A phenylalanine lies on a strand of this RmlC-like cupin from sordariomyceta, offering its flat aromatic ring to an approaching helix. Around it are acidic side chains, hydrophobic loop residues and stretches of backbone open to hydrogen bonding.

The target sequence is: MHLTFLLTVPTFFLPCIASTANHYLTLTAVTSDASSHAVLECWRFLTPFSSYPTTGISLPLANTSNTTYVVLPPRSAEGLHKPPHPMLFVLLSGLAHVTFPFNDQELWIQGGTEGGLIVANDVEGIGHFTEYPSEEESVALQLPFRDGIVLDHEVVGKGACSRNIQKYESERPGSGGEKQEVLRALSSG

The starting design, a 65-residue minibinder with two helices, is: MPRISIEEARILLRRIREHIERQLEDFLARPGDDGPEDLERFLRNIVAQQYQALAAILERLGRDA

A model of the two together, with the target as the first chain:
Amino acid sequence: MHLTFLLTVPTFFLPCIASTANHYLTLTAVTSDASSHAVLECWRFLTPFSSYPTTGISLPLANTSNTTYVVLPPRSAEGLHKPPHPMLFVLLSGLAHVTFPFNDQELWIQGGTEGGLIVANDVEGIGHFTEYPSEEESVALQLPFRDGIVLDHEVVGKGACSRNIQKYESERPGSGGEKQEVLRALSSG
Amino acid sequence: MPRISIEEARILLRRIREHIERQLEDFLARPGDDGPEDLERFLRNIVAQQYQALAAILERLGRDA
């Protein structure tokens, strides 16, 4: 005598598929504060990423005008300067170190990395300092925002975004005797 | 362009000096290509940076003059 058991599976209410949280781009911006002093902010652009056709994600970041290709010598600096207009700055190779005359913020831009792209927007004041301390040439693109228009964003942090905070020990200099001897010889004549 | 105050100018002069001194320390400390061509490039770059900074300060101090 076979007894067939009917198993009643309890009806689950399937949870509503929760909306996937949007993914947003953050970039470090060099911008002007209310006193026209150059400062760092971390910007989050309000336009979310969307699916790229077959794989990945993308967002429309900027309409740009003329692009400038820049080559900077090893161990050089631009000194105190500012962008002539708001722009994207993309370091393709090399290293940039940005510091500020009215605060102690620092920005490290490492070429060929996610940190290689920043916004330069401190057009109102006296600008910032930029050094290129790499032993190799630094190569960059400058992409001005068309008509000075930057995508809508919110400030999510004072100072650089985390990818632009270089947490490593500075290469400690060896003796400077060789270069000092050459410099002294030239001045002594 | 907004004017700068005397106090802001003092801050700028100190920061410019610190910026240049750091570059000098780095130049003197690094082992590398430090022949006469490298020294000349470094010195010309320092002179250009100083002139650029002074010109920027003068432009903002002289706005109402």

Every structure and outcome here comes from prediction, with nothing measured by experiment.

The phenylalanine is target F129, and binder R15, I16 and H19 meet it from the first helix. On that helix, R15 and R22 form salt bridges with target D104 and E131 respectively, while E8 and I11 rest against target F102. The second helix runs past target A77 to L80 and reaches target I126. Each mutant alters the parent, meaning the best binder design so far.

The mutant I11R+D33E is predicted to bind more weakly than the starting design. Binder R11 still touches target F102, though a charged side chain may suit that ring less well than isoleucine. Binder loop position 33 has no lasting contact in either form. Elsewhere, binder H19 gains a hydrogen bond to the target E78 backbone, but binder Q52 loses its backbone bonds to target E78 and L80.

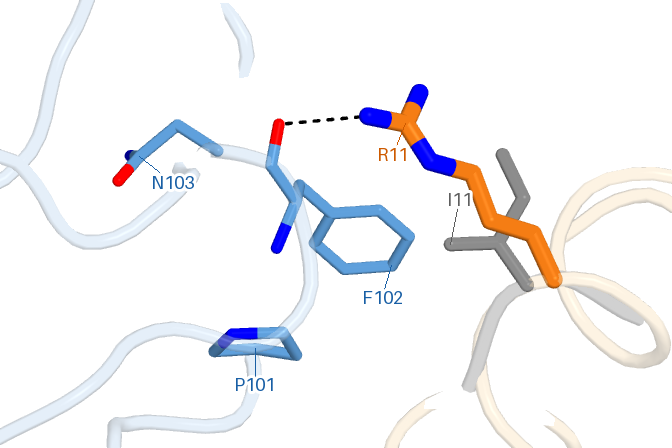
I11R is shown with the old side chain in gray, the new one in orange, and target P101, F102 and N103 in blue. Dashes in these pictures mark polar contacts in a single prediction; some don't hold up in repeat predictions, and the text doesn't count them.

R22E+A56V is computed to be unfavorable. On the first helix, the salt bridge from binder R22 to target E131 becomes an encounter between negative charges. On the second, V56 keeps target I126 and also reaches target L80, so the repulsion plausibly outweighs the added packing.

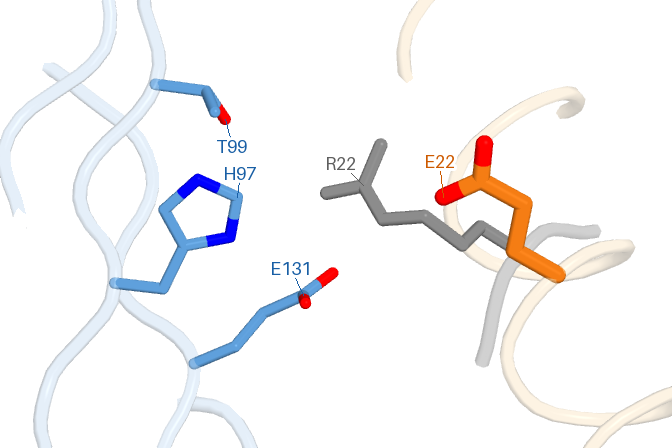
R22E is shown beside target H97, T99 and E131.

With E8P+L39A+Q49S, the modelled interaction gets far weaker, and the binder can no longer be placed reliably. In the parent, E8 hydrogen-bonds to target H37, Q49 lies against target A77 and G79, and L39 only grazes the target. Proline could disturb the first helix and serine may be too short, but their effects cannot be separated.

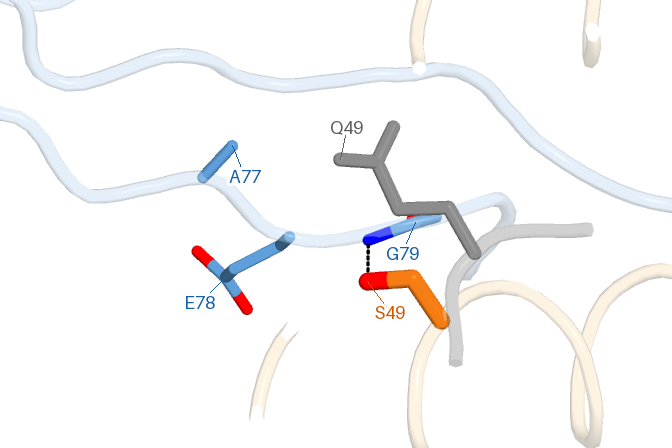
Q49S is shown with target A77, E78 and G79.

E8I+L39I+R41F is expected to be a much weaker binder, and yields no trustworthy complex. Isoleucine cannot reproduce the hydrogen bond from binder E8 to target H37, which may be part of the cost. However, the mutant also replaces binder R41, which rests on target P73 in the parent.

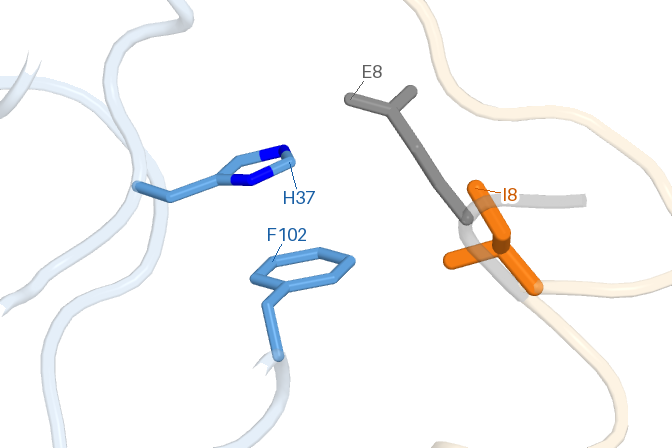
E8I is shown next to target H37 and F102.

P2V+H19L is predicted to bind more tightly, and becomes the parent. Binder V2, in the opening loop, touches target S36 as proline did, and L19 inherits the histidine's contacts with target F129 and E131. The binder shifts, so that its Q23 hydrogen-bonds to target E131 and its D26 no longer crowds that carboxylate. Leucine may complement the aromatic ring better than the more polar histidine, although either mutation could contribute.

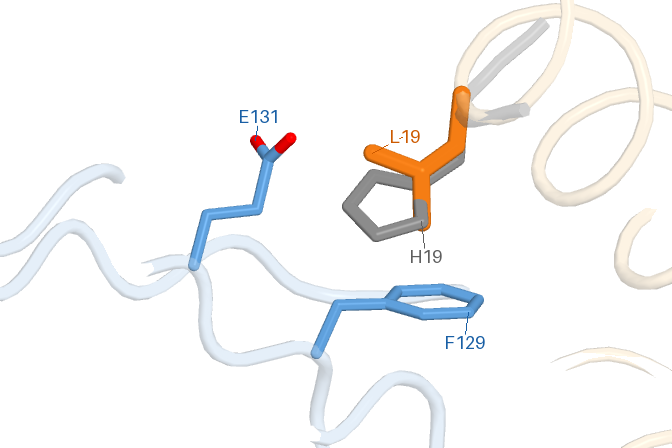
H19L is shown against target F129 and E131, with the old binder laid onto the new pose.

R15I+R30E+N45T is far inferior by the score, with no dependable binding geometry. In the parent, R15 pairs with target D104 and donates hydrogen bonds to the backbone of target P101 and N103, none of which isoleucine can do. Binder N45 bonds to the target A77 backbone, perhaps beyond threonine's reach. Any benefit from reversing the charge of binder R30, near target R75, fails to rescue the combination.

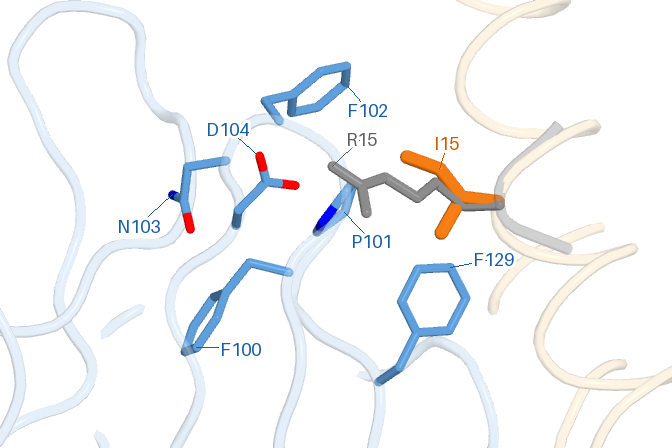
R15I is shown with target F100 to D104 and F129, the mutant laid onto the parent's pose.

Q23L+R41E is computed to be strongly unfavorable, and its position on the target is uncertain. Leucine cannot supply the hydrogen bond from binder Q23 to target E131, and would set a nonpolar group beside a charge. R41E also reverses the charge of the second-helix residue touching target P73, so the fault may lie in either helix.

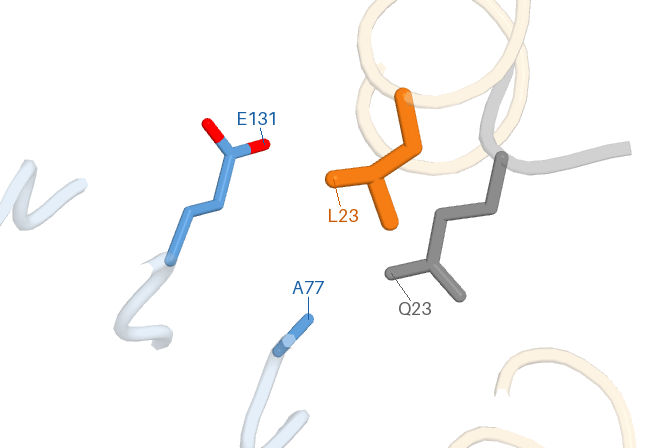
Q23L is shown near target A77 and E131.

R15K+A53T leaves the modelled interaction about unchanged, and the parent stays. Binder K15 retains the salt bridge to target D104 but lacks arginine's backbone bonds. On the second helix, T53 adds a hydrogen bond to the target L80 backbone and touches target F129, while binder Q52 loses its backbone bonds. Gains and losses appear to cancel.

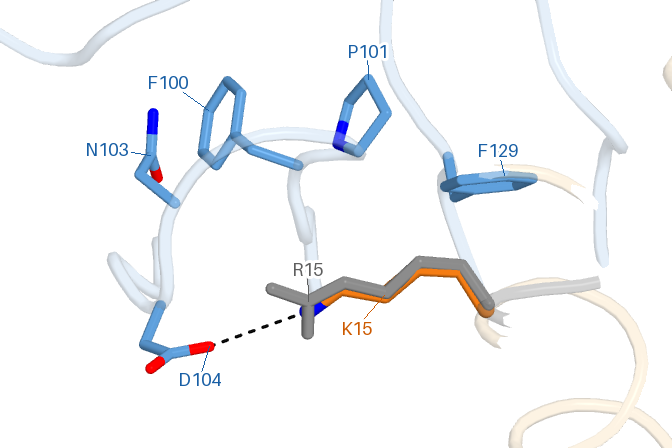
R15K is shown among target F100, P101, N103, D104 and F129.

R15K+P31F+I57M is predicted to bind far more weakly, and settles into no convincing arrangement. In the parent, loop residue P31 makes no persistent target contact and I57 only brushes target I126. Because lysine was tolerated in the preceding mutant, a disturbance of the binder's own loop or helix packing is plausible, but the contacts do not explain the result.

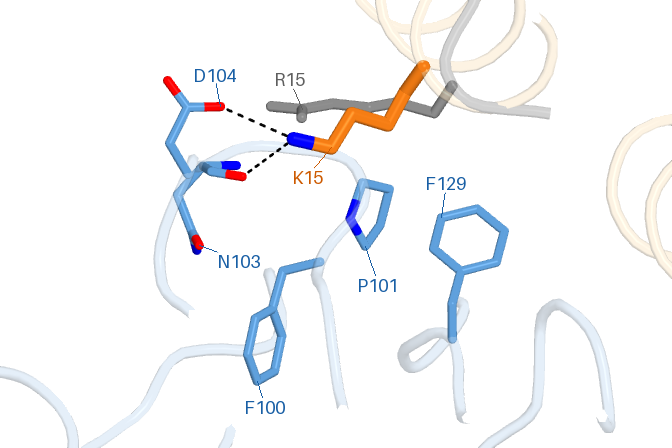
R15K is shown with target F129 and target loop residues F100, P101, N103 and D104.

For E8R+R15V+R30K, the modelled interaction becomes much weaker, leaving no reliable complex to inspect. Valine removes the charge that binder R15 presents to target D104, and E8R reverses the charge facing target H37. Both seem likelier causes than R30K, which keeps a positive charge in the binder's loop.

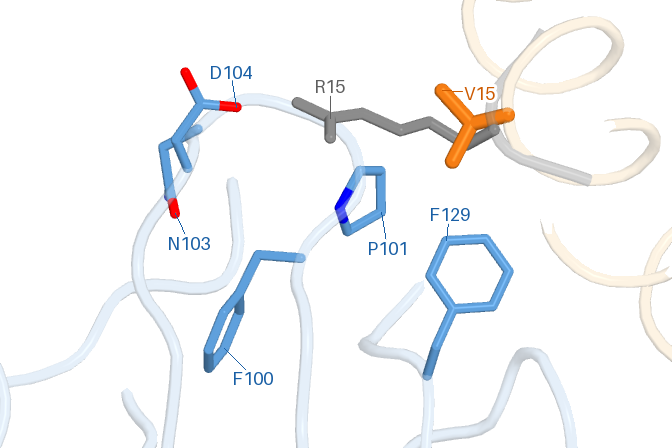
R15V is shown near target F100, P101, N103, D104 and F129, the mutant laid onto the parent's pose.

D26G+P31G is expected to be a far weaker binder. Neither original residue has much contact with the target, yet binder Q23 loses its hydrogen bond to target E131, and binder Q52 its bonds to the target backbone. Target R75 gains a salt bridge with binder D38 but also a like-charged neighbor in binder R41. Glycines late in the first helix and in the connecting loop may loosen the framework that positions both helices.

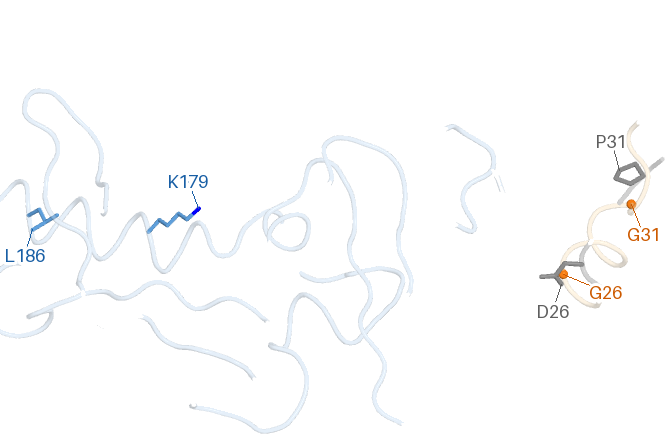
D26G+P31G is shown with target K179 and L186.

R15K+L19R is inferior by the score. Binder K15 keeps the pairing with target D104, while R19 adds a salt bridge to target E131 and hydrogen bonds to the backbone of target E78 and T130. Meanwhile, binder Q52 trades its backbone partners for target G79, and binder A53 leaves target L80. The new polar bonds may not repay the cost of stripping water from a bulky, charged group beside target F129.

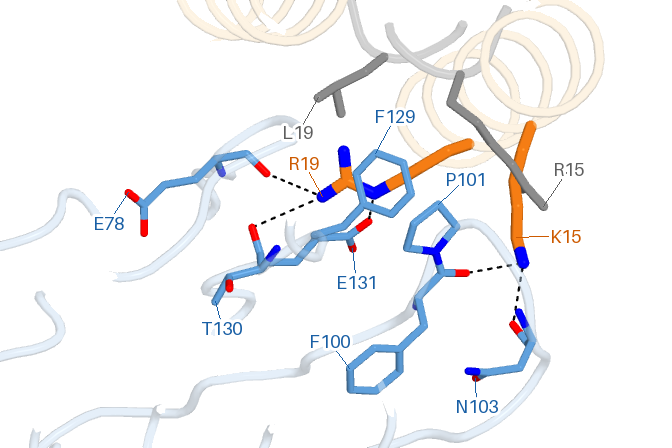
R15K+L19R is shown with target residues including E78, N103, F129, T130 and E131.

L12A+R15K+I16Q is computed to be favorable, and all three first-helix mutations are carried forward. Binder A12 only skims the surface where leucine met target P101, F102 and I126. Binder K15 holds target D104 and bonds to the backbone of target F100 and N103, while binder Q16 stays on target F129 and adds a hydrogen bond to the target L80 backbone. Binder I4 now touches target I126. The small alanine may give its neighbors room to settle, though no mutation can take sole credit.

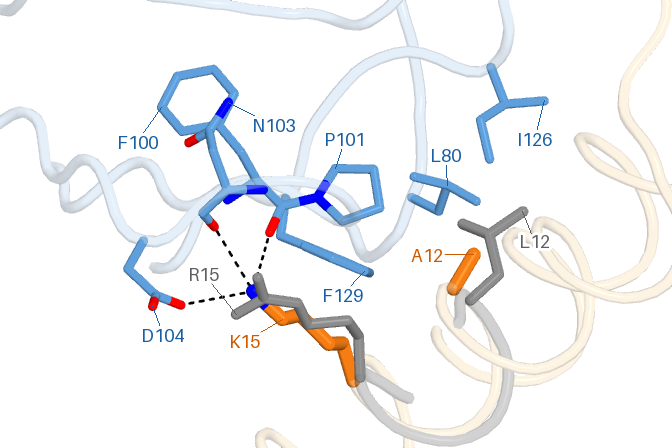
L12A+R15K is shown with target residues including L80, P101, D104, I126 and F129.

With L19I+A53T, the modelled interaction gets stronger, and this mutant becomes the parent. Binder I19 touches target F129 and E131, whereas the previous parent's leucine reached only F129. Binder T53 keeps alanine's contact with target L80 and adds a hydrogen bond to its backbone. The binder shifts, its Q16 giving up the bond to target L80 and its Q52 gaining one to the target G79 backbone. A53T brought no net gain in its earlier pairing, so the benefit may come from isoleucine or depend on the altered surroundings.

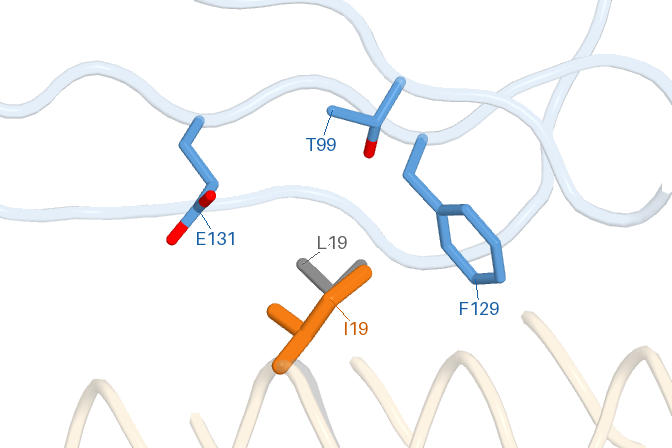
L19I is shown against target T99, F129 and E131.

E21D+D38E+A48S is predicted to bind about as tightly as the parent, and is not kept. The longer E38 on the binder's second helix forms a salt bridge with target R75, which aspartate scarcely reached, while binder positions 21 and 48 remain without regular contact. Binder Q52 loses its packing against target L80. That loss may offset the new ion pair, or the pair may be worth little in water.

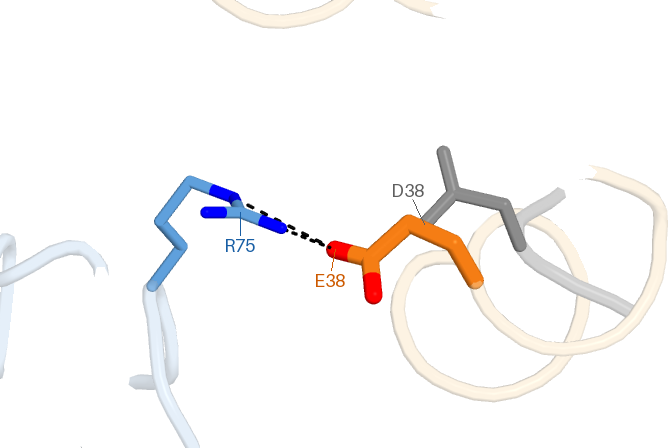
D38E is shown beside target R75.

The best design overall carries P2V+L12A+R15K+I16Q+H19I+A53T relative to the start. It is expected to be a much stronger binder, and its interface is predicted with confidence.

Its sequence is: MVRISIEEARIALRKQREIIERQLEDFLARPGDDGPEDLERFLRNIVAQQYQTLAAILERLGRDA

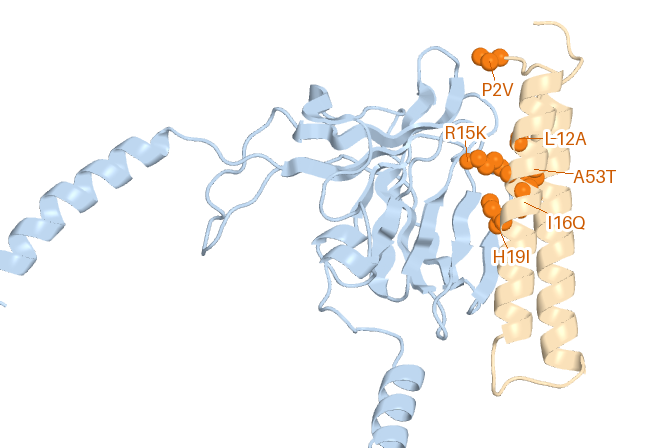
The final complex shows the target in pale blue and the binder in pale orange, with side chains that differ from the start as orange spheres.

The predictions favor a binder that covers target F129 and satisfies the polar groups around it, although every preference is inferred from combined mutations. On the first helix, they favor a branched aliphatic residue at 19, glutamine at 16 together with a small residue at 12, and lysine or arginine at 15 to meet target D104 and the nearby backbone. Binder R22 and Q23 complement target E131, while binder E8 and I11 cover target F102, with E8 also bonding to target H37. On the second helix, the amide residues N45, Q49 and Q52, along with T53, follow the target from S76 to L80 through packing and backbone hydrogen bonds.

The predictions disfavor combinations that put an aliphatic residue at binder position 15 or 23, an acid at 22, or arginine at 11 or 19, as well as those that replace binder E8 or R41. They also favor keeping D26 and P31 over glycines around the binder's connecting loop, where residues that hardly meet the target may still hold the helices in place.